# A nanobody against a helical patch of Lambda recombination protein

How does a binder grip a surface made of greasy side chains and polar backbone? Nonpolar groups need partners of matching shape, while backbone groups that lose their water need well-aimed hydrogen bonds. That was the problem posed by a largely helical site on Lambda recombination protein from Methanolobus sp. The structures and effects we will discuss come from computation, and none has been checked by experiment.

The target, possibly a single domain of the protein: MNPIFLGRIEHGKLILDSPDRFRVLLSRYEGQPVEVVVRKKKSQRSILQNRAYFGIAVKILCLHTGFNREEMHDALKQKFASRVDEKTGLTIIESTADMDTVRFCQYYEDIQRWAIEFLGVYIPDPNEPPMFEL

The starting nanobody: QVQLVESGGGLVQAGGSLRLSCAASGFTFSDYTGHWYRQAPGKEREWVAAIKRSTGTAHYADSVKGRFTISRDNAKNTVYLQMNSLKPEDTAVYYCNVLYVDLYLNVEQYWGQGTQVTVSS

Folding the sequences together gives this model.
């Protein structure tokens, strides 16, 4: 498994957290062609958010609405993750997999508010342990 | 006029059985998911069981699984809760609820007024 080097982009420049460790890697490949991959850092919070969404929120809502998982997910995206493209007039549905952490929190909170207001159903926060097995 | 009326509650000894009924009038019950909830004195209302509108698939809270059975008779617009092996902890007012949610998440639901179940030790 290739090591991962963490860093940040400032003013178009890559700033590494551990530049000395990276330099050691570079010396190993001296004179050789290499591949460089830069990607957005994944977080443990985004993994937990996705598990809470399908494993808690969607599951609870399926038990109460009678929808299957796919119907529930599609209806939720249509209501809380859609917008109208101003140029075309078409409805655009955002992929929940592509949401950043802030956008996902807003999406999840909209669902929680709707569930309380219209169903009287409590959905735990993404980082909160479930109160009981569903 | 839409109404849900629960019946079949009462006093029963521990280990006994009761069958609750929830009769609906003023709408077509087959379009709704049926639910039973209960509320003990001084406690929050808790979900007990659900029966889906399309498949009749039933789901239960862990505290009642294996002892309670939810069913429906769409020709009579009625939801049932068969309660076996009753415990004093099952003492509560039991409420019927029917729920319809469309693909745009518009919600329509109705509640009954409740029926008392008391389980003596």
């Amino acid at each position: 498994m290739n090591p991962i080097f963490l860093g940040r982009i400032e003013h178009g420049k890559l700033i590494l957290d551990s530049p000395d460790r990276f330099r050691v890697l570079l010396s190993r490949y001296e004179g050789q062609p290499v591949e460089v991959v830069v990607r957005k850092k994944k977080s443990q919070r985004s993994i937990l958010q996705n598990r809470a969404y399908f494993g808690i929120a969607v599951k609870i809502l399926c038990l109460h609405t009678g929808f299957n998982r796919e119907e529930m997910h599609d209806a939720l995206k249509q209501k809380f993750a859609s917008r109208v493209d101003e140029k075309t007039g078409l409805t655009i549905i955002e992929s929940t997999a592509d949401m950043d952490t802030v956008r996902f929190c807003q999406y999840y909170e909209d669902i929680q508010r709707w569930a309380i207001e219209f169903l009287g159903v409590y959905i735990p926060d993404p980082n909160e342990p479930p109160m009981f097995e569903l | 006029q839409v109404q849900l009326v629960e019946s079949g509650g009462g006093l029963v000894q521990a280990g006994g059985s009761l069958r609750l009924s929830c009769a609906a009038s003023g709408f077509t019950f087959s379009d709704y998911t049926g639910h039973w909830y209960r509320q003990a004195p001084g406690k929050e209302r808790e979900w007990v069981a659900a029966i889906k509108r399309s498949t009749g698939t039933a789901h239960y809270a862990d505290s009642v699984k294996g002892r309670f059975t939810i069913s429906r008779d769409n020709a009579k617009n009625t939801v049932y809760l068969q309660m076996n092996s009753l415990k004093p902890e099952d003492t509560a007012v039991y409420y019927c609820n029917v729920l319809y949610v469309d693909l745009y998440l518009n919600v329509e639901q109705y509640w009954g007024q409740g029926t008392q179940v008391t389980v003596s030790s």

Residues are numbered sequentially along each chain, without an antibody numbering scheme.

In the starting model, the nanobody's CDR1, CDR2 and nearby framework met the target from L63 to G66, at the end of a helix and the turn beyond. Its CDR3 lay across a mostly hydrophobic face that included target F67, L76, W114, F118 and L119. Each mutant was built on the best design so far and compared with it.

## CDR3 on the hydrophobic face

We began with V101M in CDR3, and predicted affinity fell. The binder's valine had rested against target T65 and F67, whereas the methionine mutant could not be placed on the target with confidence. Methionine is also nonpolar, so its extra length may have been the difficulty.

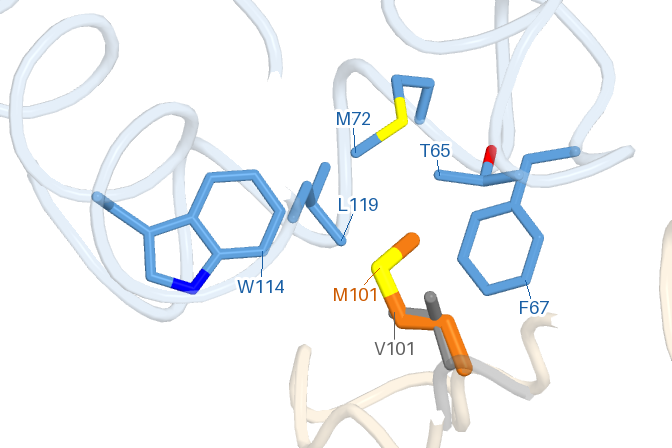
V101M near target T65, F67 and W114, with the old side chain in gray, the new one in orange and target residues in blue. Here and below, any dashes link polar atoms that lie close in one sampled model; a bond that most other predictions lack is treated as absent in the text.

With V101L, predicted affinity fell sharply, and again no reliable complex emerged. Leucine branches one carbon farther from the backbone than valine. Together with methionine, it suggested that the space beside target T65 and F67 suited a short, compact side chain.

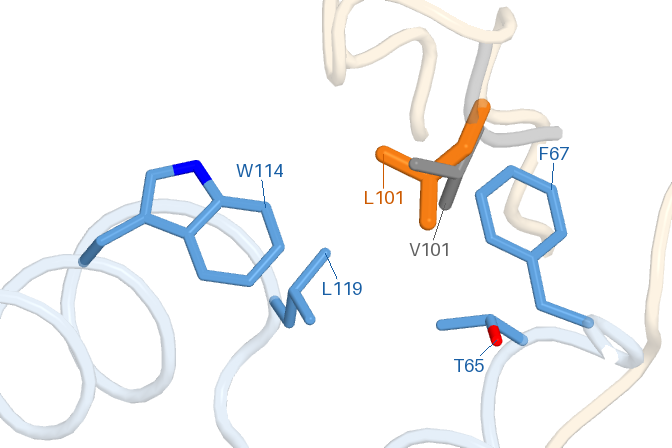
V101L beside target T65, F67, W114 and L119.

Farther along the loop, V107H was expected to hurt. The binder's valine had nestled among target W114, F118 and L119, and with histidine the binding arrangement became uncertain. A larger, polar ring plausibly made a poor partner for that oily cluster.

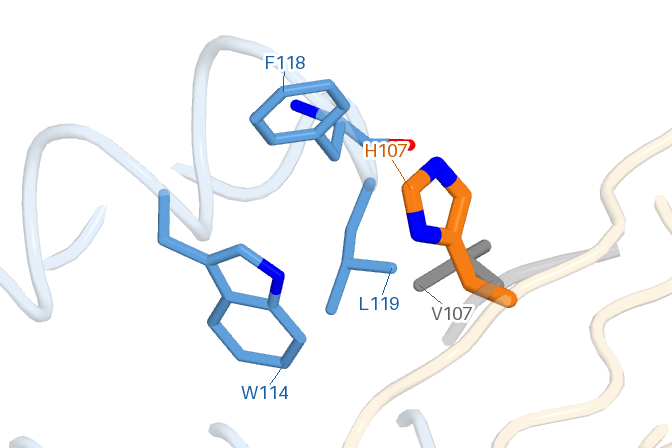
V107H with target W114, F118 and L119.

Predicted affinity also dropped with Q109W. This CDR3 glutamine had formed a hydrogen bond to the backbone of target F118, and the mutant had no dependable placement. Tryptophan can donate a hydrogen bond, but its rigid ring may have been unable to reproduce the geometry of a flexible amide.

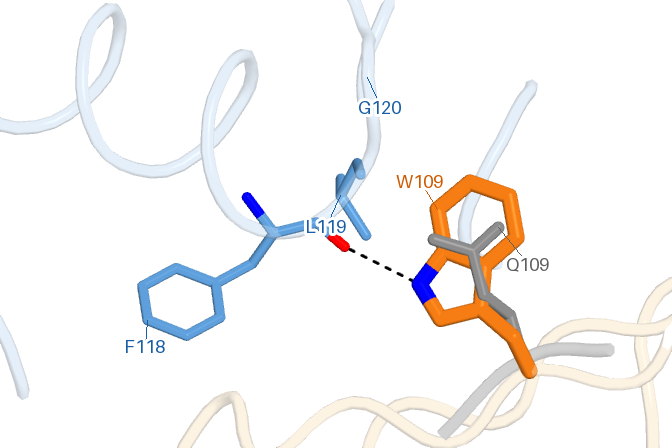
Q109W near target F118, L119 and G120.

Q109E was likewise expected to hurt, and left the complex ill defined. Glutamate keeps glutamine's shape but carries a negative charge and normally cannot donate a hydrogen bond. If the binder's amide had been donating to the carbonyl of target F118, that would explain why similar shape was insufficient.

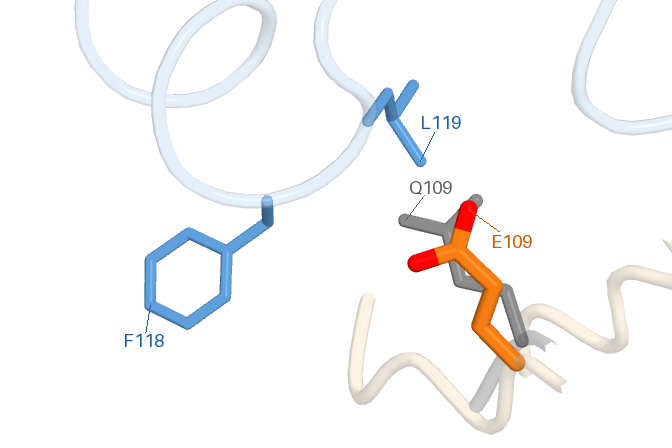
Q109E next to target F118 and L119.

L105I brought a large fall in predicted affinity. This CDR3 leucine had sat in a pocket lined by target A75, L76, K79 and W114, while its own backbone hydrogen-bonded to W114. The model could not settle on a position for the mutant. Since isoleucine matches leucine in volume, the position of its branch probably mattered.

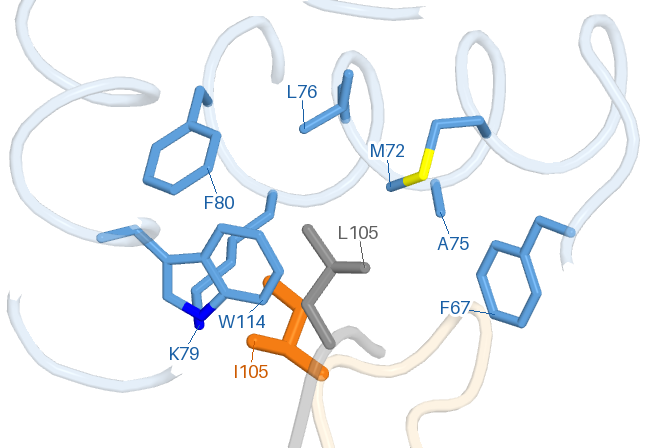
L105I, overlaid on the earlier design's pose, among target A75, L76, K79 and W114.

## CDR1 at the helix end

In CDR1, H35W lowered predicted affinity. The binder's histidine had both leaned on target H64 and hydrogen-bonded to its backbone. No trustworthy complex was obtained with tryptophan, whose bulk may have been hard to fit where the binder's Y37 and W47 also met target H64.

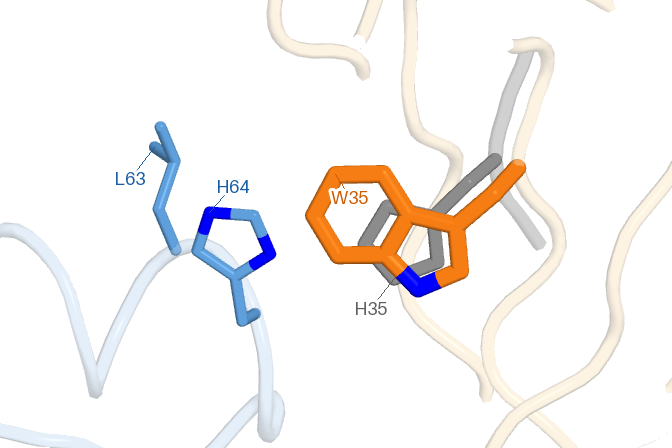
H35W beside target L63 and H64.

## The CDR3 pocket and its surroundings

Back in CDR3, L105Q was expected to hurt, and its placement was unresolved. Glutamine offered a polar amide where the binder's leucine had met target L76 and W114, and burying an unpaired amide is usually costly. Yet the predicted loss was smaller than with isoleucine, so polarity alone could not account for this position's preferences.

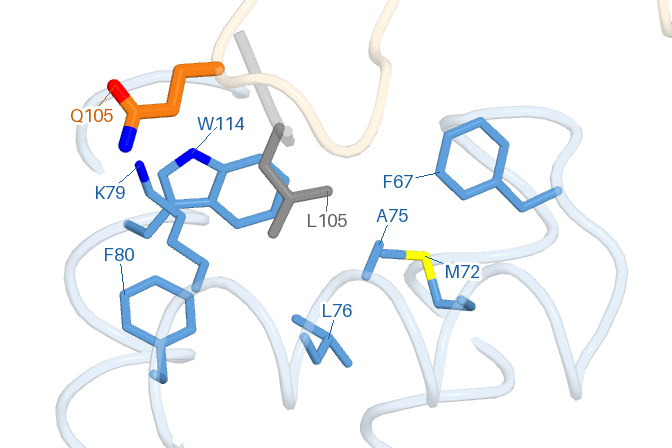
L105Q, superimposed on the earlier design's pose, with target A75, L76, K79 and W114.

Predicted affinity fell steeply for L99G. The leucine, near the base of CDR3, had touched target L119, and the glycine mutant found no convincing position on the target. Removing the side chain took away a hydrophobic contact and may also have loosened the loop.

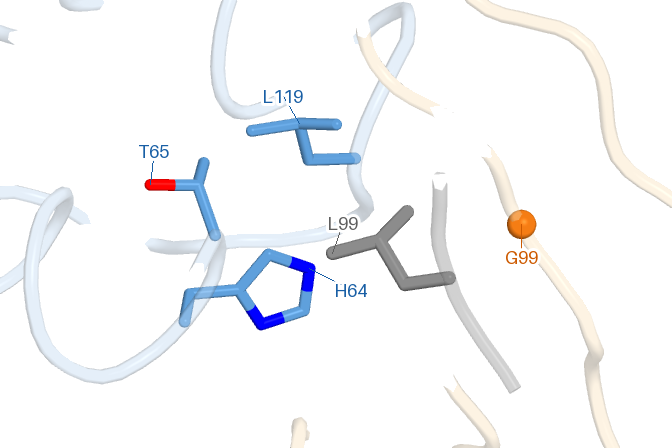
L99G near target H64, T65 and L119.

L105W was expected to hurt badly. The binder's leucine had fitted between target A75, L76, K79 and W114, but tryptophan gave no credible complex. Its broad, flat ring was presumably the wrong shape for that pocket, however much hydrophobic surface it offered.

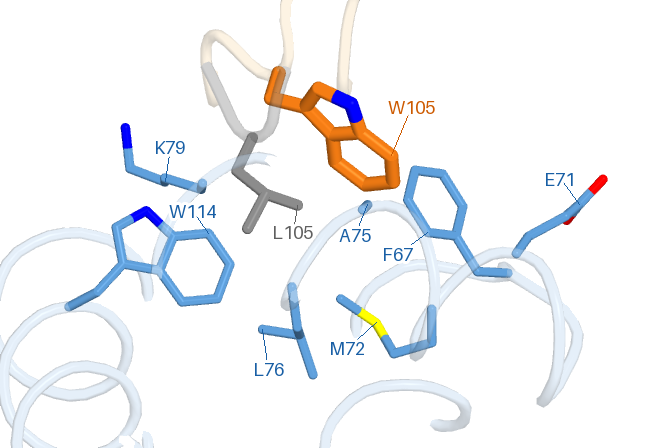
L105W, laid onto the earlier design's pose, among target M72, L76, K79 and W114.

Next door, N106D reduced predicted affinity. The binder's asparagine had no consistent contact with the target, and the aspartate mutant could not be positioned reliably, so contacts did not explain this result. The starting nanobody remained the best design so far.

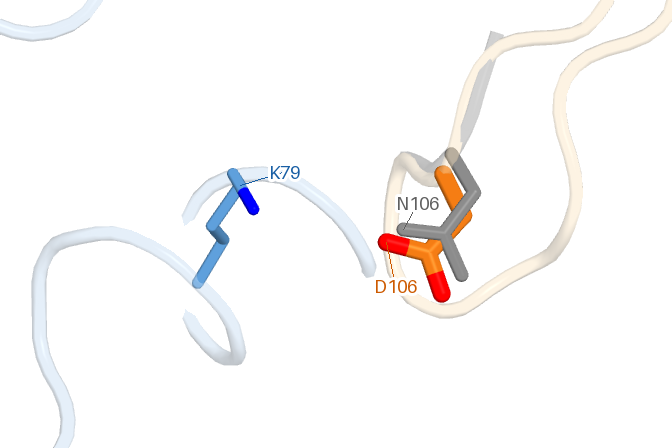
N106D with target K79.

## CDR2 at the turn

With K52H in CDR2, predicted affinity rose sharply. The binder's lysine had simply lain against target G66. Histidine kept that contact and added a hydrogen bond to the backbone of target L63.

Carbonyls at the end of a helix often lack partners within it, and a short, rigid histidine may have reached one more readily than a long, mobile lysine. Glycine, having no side chain, also leaves room for a ring to approach. K52H was carried forward in the new best design so far.

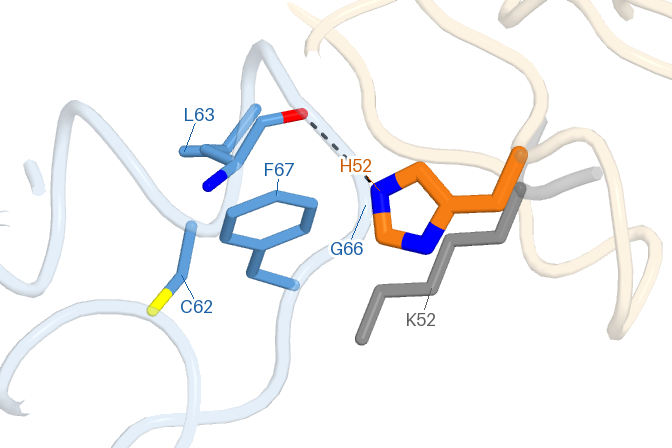
K52H with target C62, L63, G66 and F67.

## CDR3 from the pocket to the turn

On that background, L105V caused a steep drop in predicted affinity, with no well-defined complex. Valine is shorter than leucine and, like isoleucine, branches next to the backbone. It may have failed to fill the space by target L76 and W114, or disturbed the binder's backbone hydrogen bond to W114.

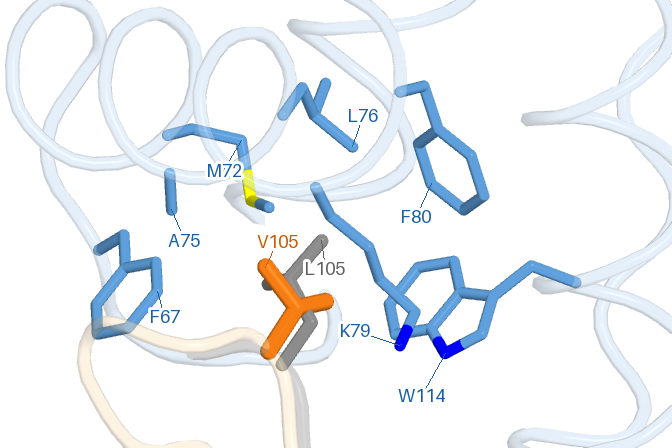
L105V among target A75, L76, K79 and W114.

V101L, now tested alongside the binder's H52, was again expected to hurt. This time there was a complex to inspect. Leucine kept valine's contacts with target T65 and F67 and reached target W114 as well, while the binder's framework D62 lost touch with target E133. The contact gained did not explain the decline, though a longer side chain crowding the site would fit all the changes tried here.

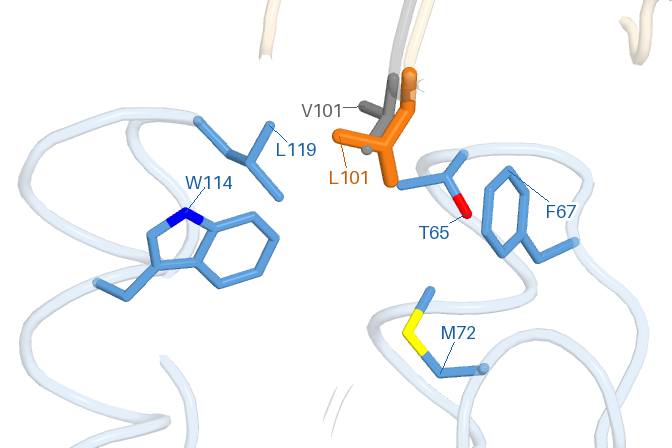
V101L in the design carrying H52, with target T65, F67 and W114.

## CDR1 at the turn

T33V in CDR1 raised predicted affinity. The binder's threonine had hydrogen-bonded to the backbone of target T65, and valine made a nonpolar contact with that residue instead. The two side chains are nearly the same shape, with a methyl replacing a hydroxyl, so the hydrogen bond may not have repaid the cost of stripping water from the hydroxyl.

The binder's D62 also lost contact with target E133. Separating like charges could help, but the same loss had accompanied V101L, so it was no clear explanation. T33V joined K52H in the best design so far.

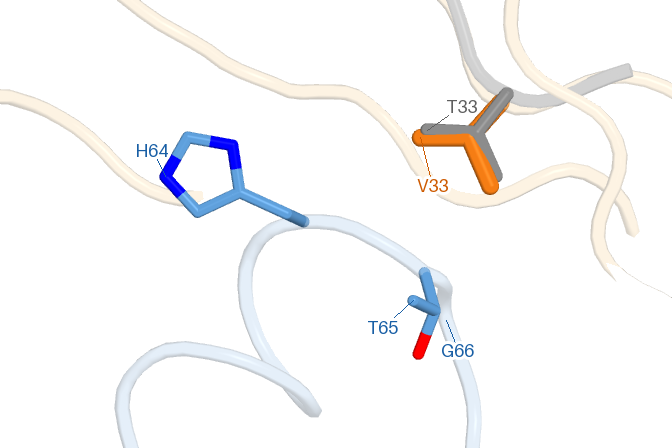
T33V beside target H64, T65 and G66.

## The leucine positions of CDR3

L105F sent predicted affinity far down. Phenylalanine retained leucine's contacts with target A75, L76, K79 and W114 and extended to target M72 and F80. Meanwhile, the backbone hydrogen bond to W114 disappeared, and the binder's V107 came away from target F118. The ring seemed to gain its extra reach by shifting the loop, which shows how touching more of the target can accompany a poorer design.

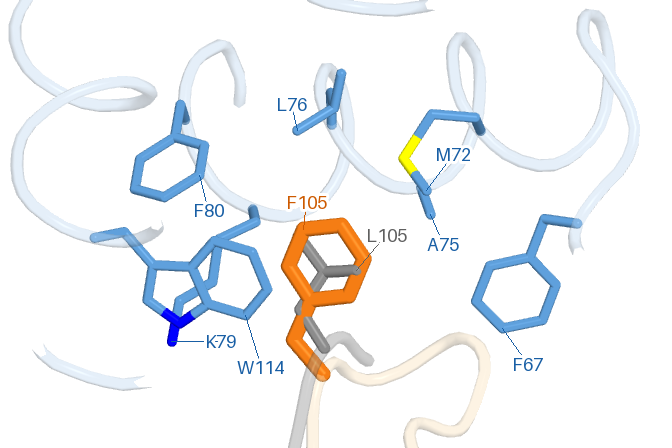
L105F among target M72, L76, F80 and W114.

For L99S, the predicted loss of affinity was large. The binder's serine no longer reached target L119 and only grazed target H64, while the binder's D62 returned to the similarly charged target E133. As with glycine, the likely problem was the absence of a hydrophobic side chain long enough to meet target L119.

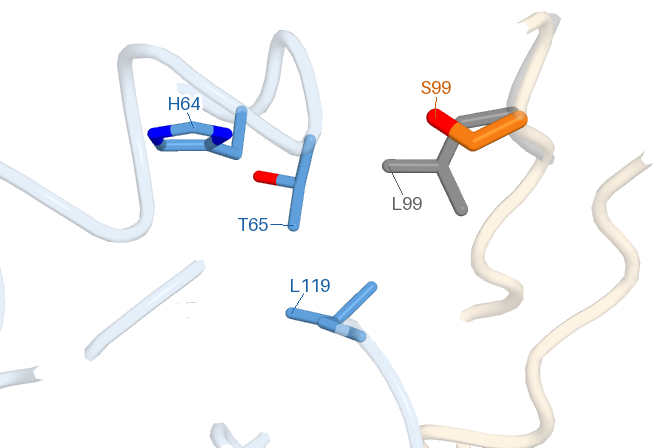
L99S near target H64, T65 and L119.

L105Y was expected to hurt severely, and the model could not dock it with any assurance. Tyrosine brought the flat ring of phenylalanine, plus a hydroxyl, to the pocket by target L76 and W114. Leucine's particular shape apparently let the binder fill that space while keeping its backbone hydrogen bond.

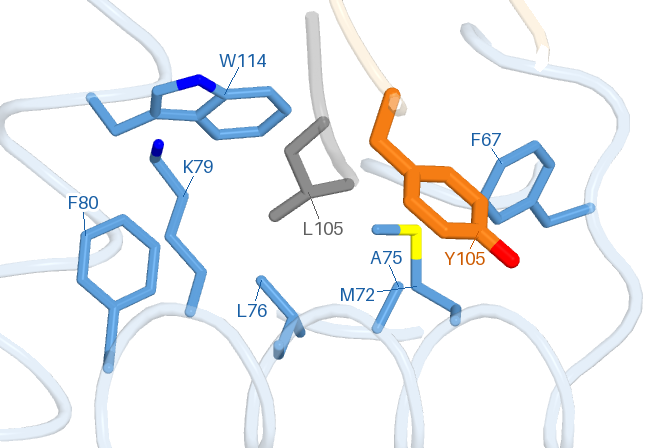
L105Y, overlaid on the earlier design's pose, with target A75, L76, K79 and W114.

## The whole interface

The best design overall carried K52H and T33V. Its predicted affinity was far above that of the starting nanobody, and its interface was modelled with confidence.

Its sequence: QVQLVESGGGLVQAGGSLRLSCAASGFTFSDYVGHWYRQAPGKEREWVAAIHRSTGTAHYADSVKGRFTISRDNAKNTVYLQMNSLKPEDTAVYYCNVLYVDLYLNVEQYWGQGTQVTVSS

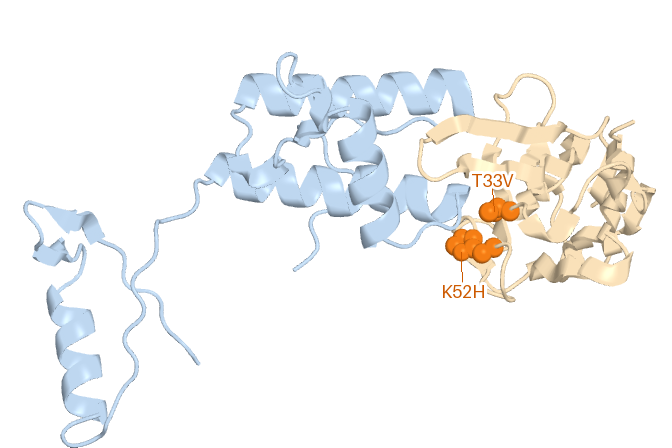
The whole final complex, with the target in pale blue, the binder in pale orange and the changed side chains, V33 and H52, as orange spheres.

What, then, does this target want? At the helix end and turn, the predictions favored compact side chains: the binder's H52 bonding to the backbone of target L63, H35 bonding to the backbone of target H64, and a nonpolar V33 against target T65. The binder's W47, H59, L103 and Y104 also touched the target in the final model, but were never varied.

On the hydrophobic face, the predictions favored the original CDR3. That meant leucine at binder position 105, with its backbone bond to target W114, and leucine at 99 against target L119. It also meant valines at binder positions 101 and 107, and glutamine at 109 for the backbone of target F118.

The predictions argued against shrinking binder position 99, lengthening 101, placing a polar ring at 107, adding tryptophan at 35 or 109, or introducing acids at 106 or 109. Binder position 105 tolerated none of the replacements tried, whether aromatic, polar or differently branched. Across this site, the predictions favored side chains of closely fitting shape over those that merely offered more surface.